# Designing a minibinder for a bacterial plasmid stabilization protein

A lone phenylalanine is the only aromatic residue in the site considered here, on a plasmid stabilization protein from bacteria. The rest of this largely helical surface mixes aliphatic side chains with polar ones, many of them lysines.

Target sequence: MKVKIDKSFEKDTKKVKDKKLLAKVADVIEQVQSSENNRGIKNLKKLKGSHNCYRIRVGEYRIGIIIEGEMVEFIRFLPRKNVYDQFP

The starting minibinder has 67 residues and meets the target with two helices.

Starting sequence: QKKEILLKIQKKMFESFAKNIVEDMKEELEKKKGLTEEEKRRLASVKALLQYLFQAKMEEMEEEMKQ

This is the structural model for those sequences.
Amino acid sequence: MKVKIDKSFEKDTKKVKDKKLLAKVADVIEQVQSSENNRGIKNLKKLKGSHNCYRIRVGEYRIGIIIEGEMVEFIRFLPRKNVYDQFP
Amino acid sequence: QKKEILLKIQKKMFESFAKNIVEDMKEELEKKKGLTEEEKRRLASVKALLQYLFQAKMEEMEEEMKQ
Repeated sequence: MKVKIDKSFEKDTKKVKDKKLLAKVADVIEQVQSSENNRGIKNLKKLKGSHNCYRIRVGEYRIGIIIEGEMVEFIRFLPRKNVYDQFP
Repeated sequence: QKKEILLKIQKKMFESFAKNIVEDMKEELEKKKGLTEEEKRRLASVKALLQYLFQAKMEEMEEEMKQ
């Protein structure tokens, strides 16, 4: 699938200094790019009430994404407690 | 050494992943009429972010190979 990186995802990610967590984020981006469809994306969950919004679990964090066809937009990278309030 | 060769291969793979993502984003933006200066800065910023993330992954792999 094609990957698009939003400015908000970049800002969220720059606040994180945990190298092991950042390495996991790198793994997610690579896995999504290598996946043919949503079924190939691990730890994926659709978010209720939002158009094509999903989250990917990464430790205590969540990656908020939008999926349209073969395009995956990385929007937010937030602690799990914040993702339902701040994403989209 | 064999470890150093594997790390070099992984580094090239990560650089290729970053390049492909930036190229795909560039293609999307160019469908209009070339790139604005803001769009060029955005692509450079995304490339820098991806390199930062993949460097963190490379460091983790190097640490695992010590064990």

Every structure and every statement about binding here comes from computation, not from experiment. Each design adds one or two substitutions to the incumbent, the best design so far, and is compared with it.

## Design 1: L53I and E60V

With L53I and E60V, both in binder helix 2, predicted affinity increases. L53 lies against target L22, V25 and A26. Isoleucine keeps V25 and A26 but trades L22 for T13 and I29. V60 retains the glutamate's contact with target A23 and adds K19 and K20, while binder Y52 gains a hydrogen bond to the backbone of target V16.

The β-branched side chains may fit these surfaces better, although neither can be credited alone. Both are carried forward in the new incumbent.

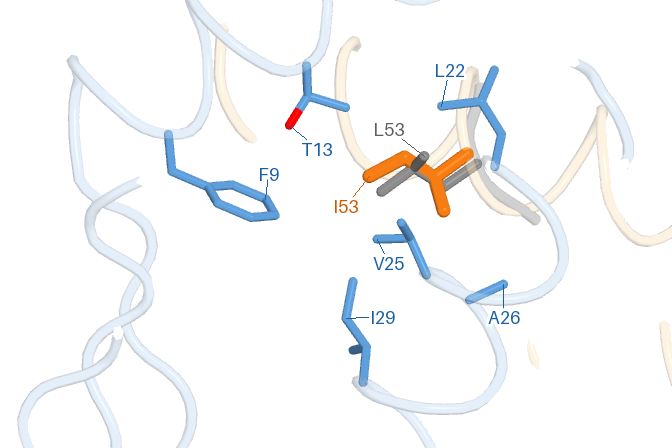
L53I among target F9, T13, L22, V25, A26 and I29, with the old side chain in gray, the new one in orange and target residues in blue. Only one of the repeated predictions is pictured each time, with dashes for its possible hydrogen bonds; the text follows the consensus of the predictions, so the two can differ.

## Design 2: R42S

R42S is predicted to be harmless, though no improvement, so the incumbent stays. In helix 2, the arginine hydrogen-bonds to the backbone of target I5 and D6, rests on K7 and forms a salt bridge with E10. Serine only grazes E10. These polar contacts apparently contribute little overall, perhaps because exposed groups interact about as well with water.

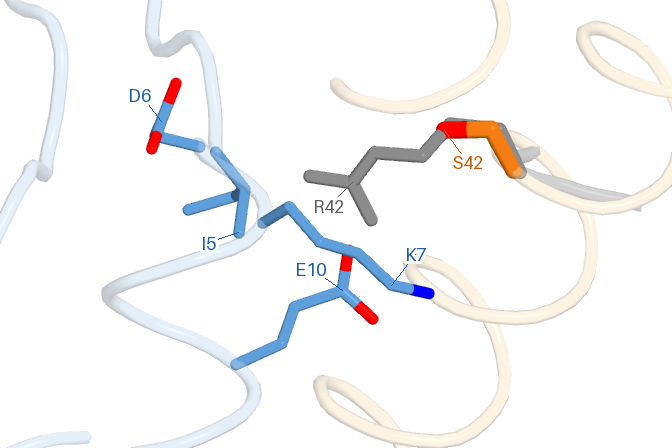
R42S beside target I5, D6, K7 and E10.

## Design 3: K47Y

The modelled interaction gets stronger with K47Y. Neither lysine nor tyrosine makes a lasting contact with the target from this helix 2 position, so the contacts do not explain the gain. Y47 joins I53 and V60 in the incumbent.

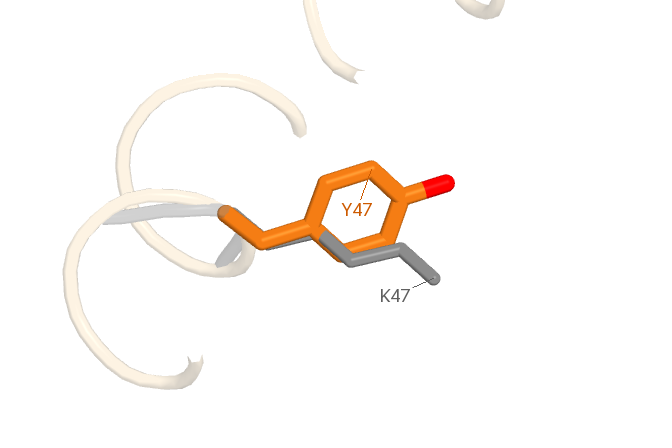
K47Y, with no target residue near enough to be drawn.

## Design 4: Y52M

Y52M leaves predicted affinity about the same and is not kept. The helix 2 tyrosine leans on target L22 and hydrogen-bonds to the backbone of V16. Methionine preserves only the L22 contact, which suggests that the hydrogen bond is dispensable.

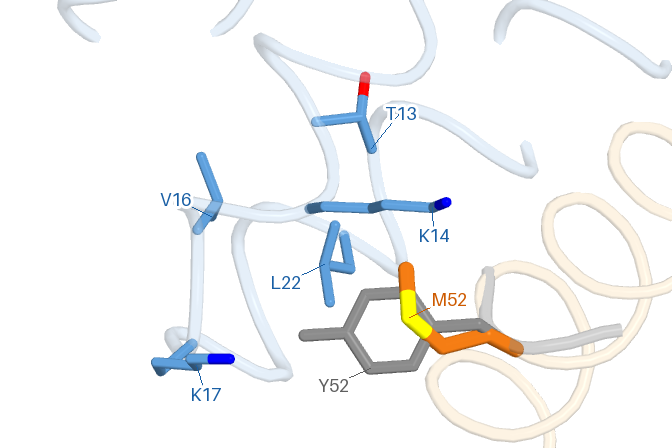
Y52M near target T13, K14, V16, K17 and L22.

## Design 5: M13K

In helix 1, M13K is predicted to be neutral, and the incumbent is unchanged. The methionine only brushes target E30, and the lysine has no consistent partner. Placing a positive charge near a glutamate does not guarantee a salt bridge.

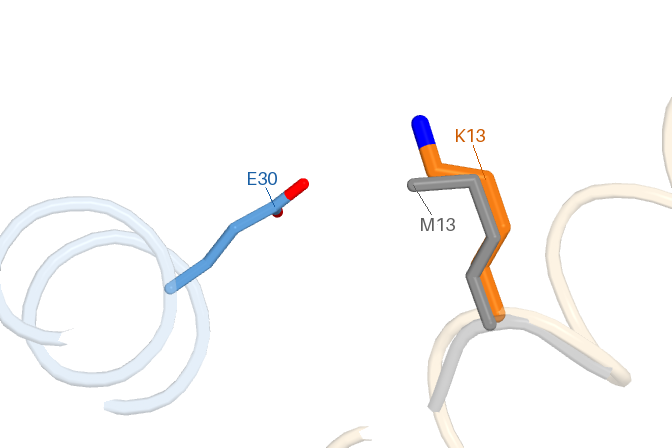
M13K and target E30.

## Design 6: I21T and F54Y

Predicted affinity decreases sharply with I21T and F54Y, and both are discarded. In helix 1, I21 sits against target V3 and Q33, whereas threonine keeps V3 and hydrogen-bonds to Q33. In helix 2, Y54 retains the phenylalanine's contact with target A26, reaches E30, and hydrogen-bonds to E30 and the A26 backbone. Binder I53 loses target I29.

New hydrogen bonds may fail to repay the cost of stripping water from hydroxyl groups and disturbing nonpolar packing. Either substitution could be responsible.

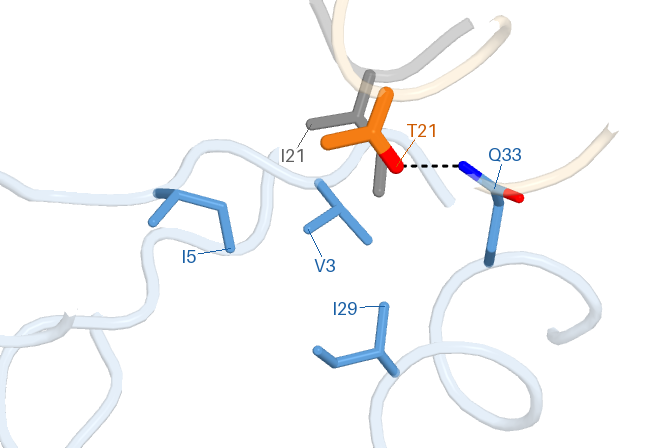
I21T among target V3, I5, I29 and Q33.

## Design 7: E28W and S45K

Together, E28W and S45K are predicted to be harmful, so the incumbent stands. E28, in helix 1, hardly reaches target M71, while tryptophan lies against both K4 and M71. In helix 2, lysine replaces the serine's hydrogen bond to target E10 with a glancing contact. Binder I53 again loses target I29. A short hydrogen-bonding side chain may suit position 45 better than a long charged one, but the tryptophan could also be at fault.

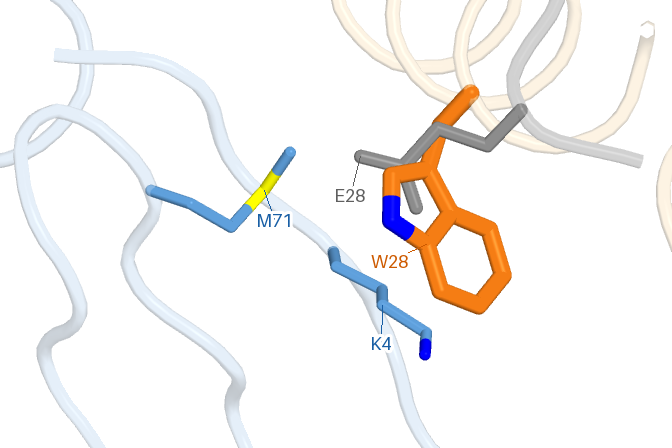
E28W beside target K4 and M71.

## Design 8: L50H

L50H makes the modelled interaction much weaker and is rejected. In the incumbent, this helix 2 leucine only skims target I29, and histidine is similarly marginal against I5 and I29. The larger changes occur elsewhere, as binder M25 loses target K4 and I5 and binder I53 loses I29. A polar ring probably disrupts the surrounding hydrophobic cluster, so even a residue with little direct contact can matter.

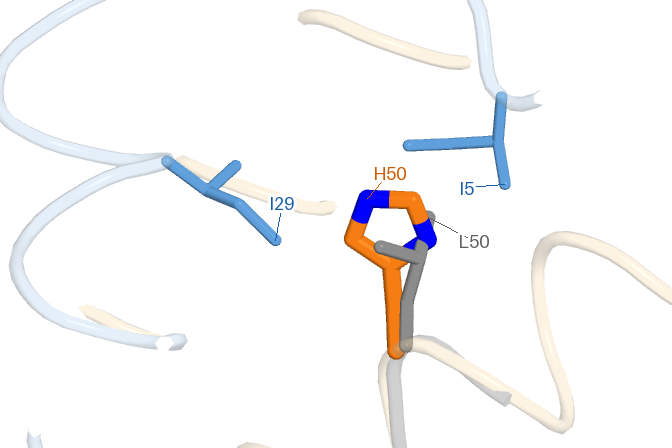
L50H near target I5 and I29.

## Design 9: M25E and A56E

The pair M25E and A56E is predicted to be very harmful, and neither is kept. M25, in helix 1, covers target K4 and I5, but glutamate retains only K4. In helix 2, E56 touches target K19 and L22, as the alanine does.

Salt bridges appear from binder E28 to target K2 and from binder K57 to target E30. However, binder L49, Y52 and I53 lose their respective contacts with target F9, V16 and I29. Charge beside nonpolar I5 or L22 plausibly costs more than the salt bridges return, though the two substitutions cannot be separated.

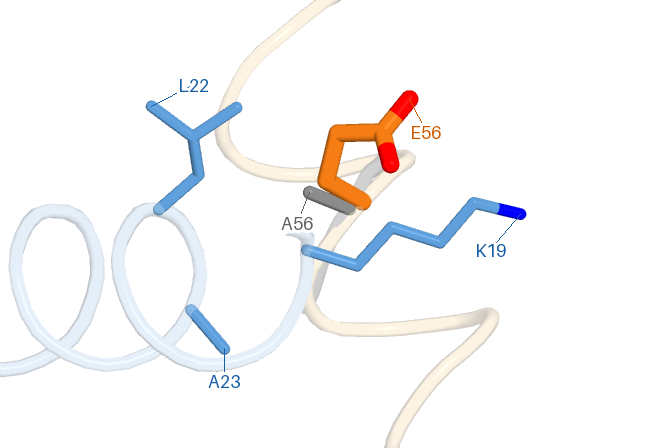
A56E beside target K19, L22 and A23.

## Design 10: Y52N

With Y52N, the modelled interaction is essentially unchanged, and the incumbent remains. Asparagine gives up the hydrogen bond to target V16 and most of the contact with L22. Meanwhile, binder F54 reaches target I29 and binder E63 forms a salt bridge with target K19, which may compensate. Taken with Y52M, this marks position 52 as tolerant.

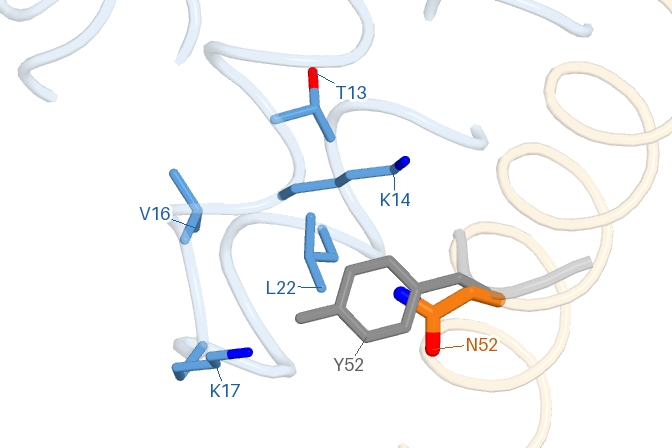
Y52N near target T13, K14, V16, K17 and L22.

## Design 11: L49D

Predicted affinity decreases with L49D, so leucine stays. From helix 2, L49 spans target F9, E10 and T13. Aspartate hydrogen-bonds to T13 and remains against E10 but loses F9, and binder I21 loses target Q33. The likely penalties are the loss of nonpolar contact with the phenylalanine and a negative charge placed beside a glutamate.

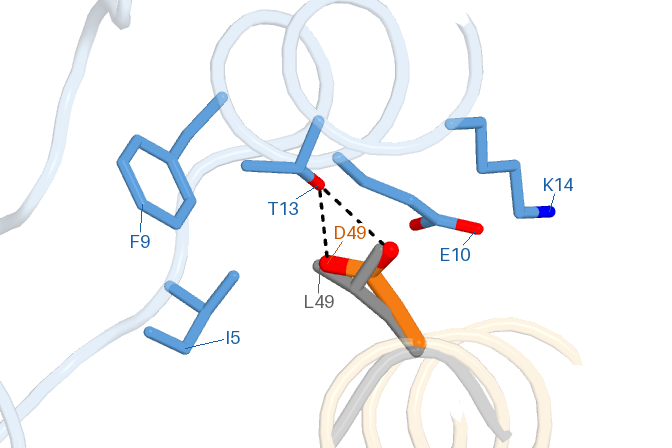
L49D among target I5, F9, E10, T13 and K14.

## Design 12: I21H

I21H brings a large decrease in predicted affinity and is dropped. Histidine still touches target V3 and adds a hydrogen bond to its backbone, but leaves Q33. Although binder F17 gains target I29, binder I53 loses it, and binder M25 comes away from target K4 and I5. This single substitution shows that position 21 is sensitive, probably because a compact aliphatic side chain lets its neighbours settle against the target.

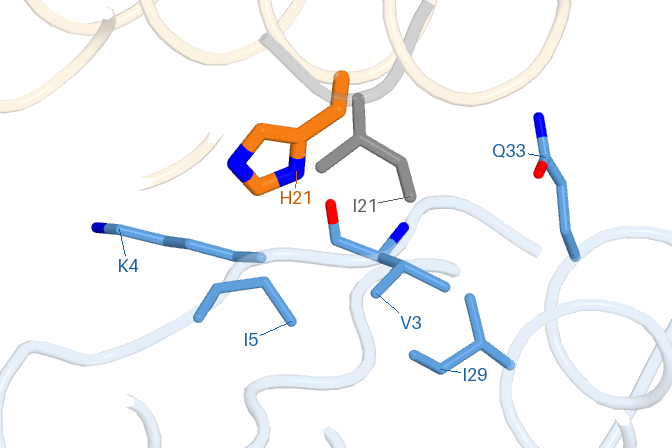
I21H among target V3, K4, I5, I29 and Q33.

## Design 13: I21E and I53L

The modelled interaction gets weaker when I21E is combined with the reversion I53L, and the incumbent holds. Glutamate abandons target V3 and Q33 without finding another stable partner. Leucine keeps target V25 and regains L22, at the expense of T13, A26 and I29. Binder D24 and M25 also lose their contacts with the target strand at K2, K4 and I5. The result fits a preference for isoleucine at both positions, without showing how much each contributes.

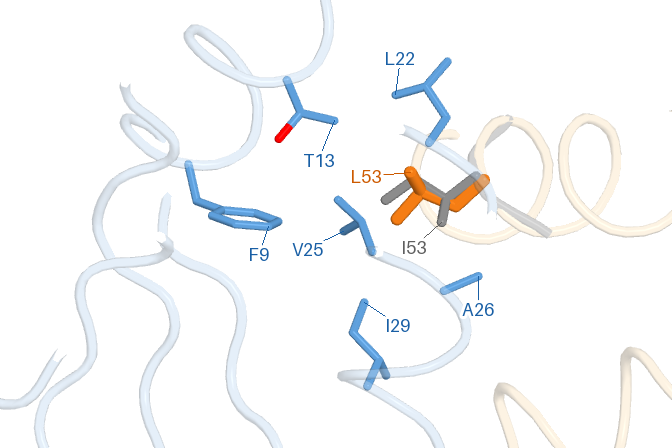
I53L among target F9, T13, L22, V25, A26 and I29.

## Design 14: Q10R and F54W

Q10R with F54W is predicted to be harmful and is not carried forward. In helix 1, Q10 just brushes target E30, and arginine makes no persistent contact. Tryptophan at position 54 rests on target E30 instead of A26, while neighbouring binder I53 loses target T13 and V25. The larger ring may displace this part of helix 2, although an effect of the arginine is not excluded.

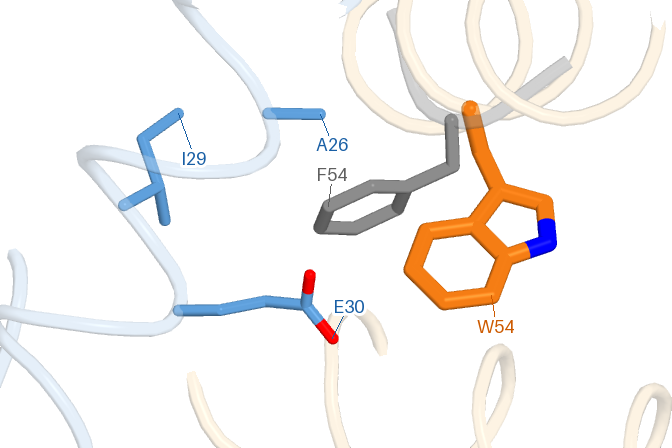
F54W beside target A26, I29 and E30.

## Design 15: F17T and R42F

F17T with R42F is predicted to be helpful, and both enter the incumbent. In helix 1, threonine keeps the phenylalanine's contacts with target E30 and Q33 and adds a hydrogen bond to E30. F42 stays against target K7 but gives up the arginine's salt bridge to E10 and hydrogen bond to the I5 backbone. Binder F14 now meets target E30, and binder F54 meets target I29.

A smaller residue at 17 may let nearby rings approach the target, while F42 may suit the hydrocarbon stem of K7. The gain belongs to the pair.

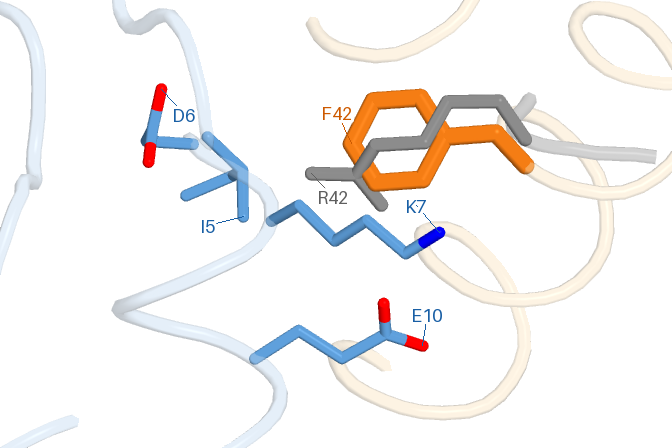
R42F beside target I5, D6, K7 and E10.

## Design 16: E28Q and V60Y

When E28Q and V60Y are introduced, predicted affinity decreases, so neither is retained. In the current incumbent, E28 lies along target K4 and forms a salt bridge with it, whereas neutral glutamine only grazes K4 and M71. Tyrosine touches the same target residues as valine: K19, K20 and A23. Binder I53 and F54 both lose target I29. The missing charge pair, the added bulk or both could account for the result.

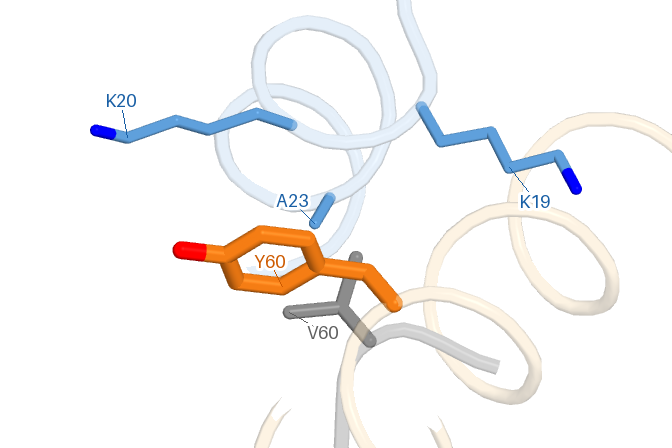
V60Y beside target K19, K20 and A23.

## Design 17: Q10M and V46A

The modelled interaction gets far weaker with Q10M and V46A, leaving the incumbent in place. Binder position 10 has no regular target contact before or after. In helix 2, V46 rests on target I5, while alanine loses I5 and scarcely reaches E10. Binder T17 also loses target E30, and binder E28 loses its salt bridge to target K4. A packing gap over I5 is the more plausible cause, though V46A is not tested alone.

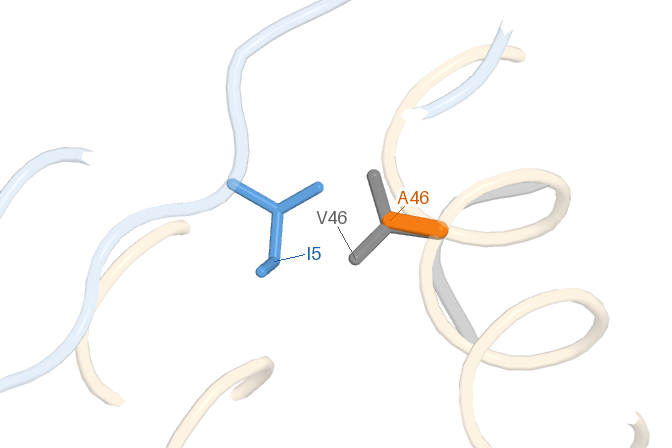
V46A and target I5.

## Design 18: I21Y and K57Y

Predicted affinity decreases steeply with I21Y and K57Y, and both are set aside. Y21 contacts target K4 and I5 instead of V3, while binder M25 loses target I5 and binder L49 loses target F9. In helix 2, K57 lies across target A23 and A26 and forms a salt bridge with D27, but tyrosine keeps only A23. Crowding at the strand and loss of the salt bridge are both reasonable explanations.

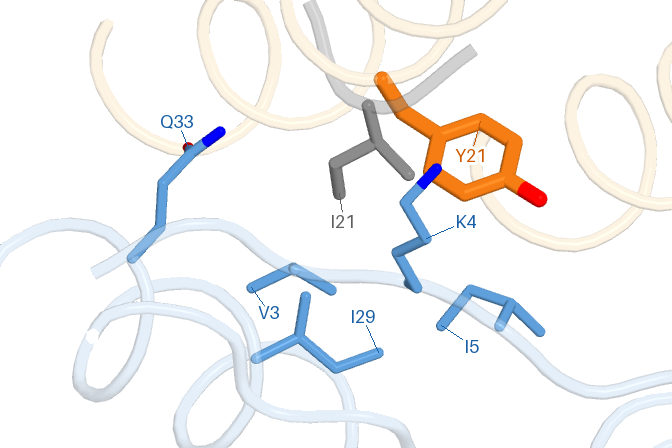
I21Y among target V3, K4, I5, I29 and Q33.

## The final design

The best design overall is design 15, which carries F17T, R42F, K47Y, L53I and E60V. Its predicted affinity is far higher than that of the starting binder, and its interface is modelled with confidence.

Final sequence: QKKEILLKIQKKMFESTAKNIVEDMKEELEKKKGLTEEEKRFLASVYALLQYIFQAKMEVMEEEMKQ

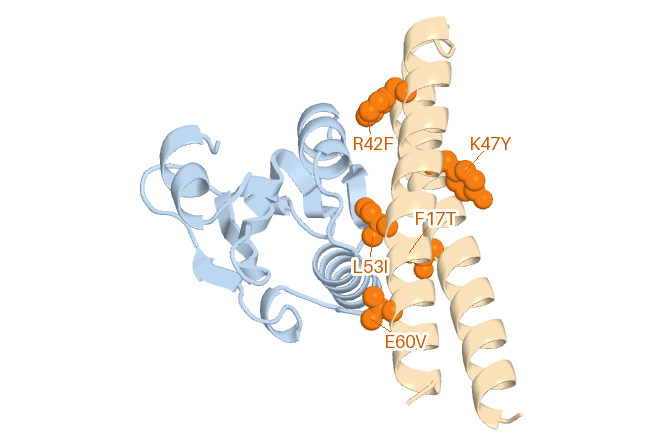
The final complex, with the target in pale blue, the binder in pale orange and side chains that differ from the start as orange spheres.

## What this target wants from a binder

The predictions favor a closely fitted hydrophobic centre. Binder I21, M25 and V46 cover the target strand from V3 to I5. Binder L49 meets target F9 and T13, and binder I53 and F54 cover the area around target A26 and I29, with binder L50 apparently supporting the cluster. Single substitutions give the clearest case for aliphatic side chains at 21, 49 and 50, while evidence for the others comes from pairs.

Around this centre, the favored design has short hydrogen-bonding residues at 17 and 45, facing target E30 and E10. Binder E28, K57 and E59 complement the charges of target K4, D27 and K19, and nonpolar F42 and V60 rest against target lysines. Tyrosine is favored at 47 for reasons the contacts do not reveal. Binder positions 13, 42 and 52 tolerate the replacements tried.

The predictions argue against polar or charged side chains in the centre, even when they add hydrogen bonds. More tentatively, they also argue against larger rings at 54, aromatic bulk at 21 and a smaller side chain at 46.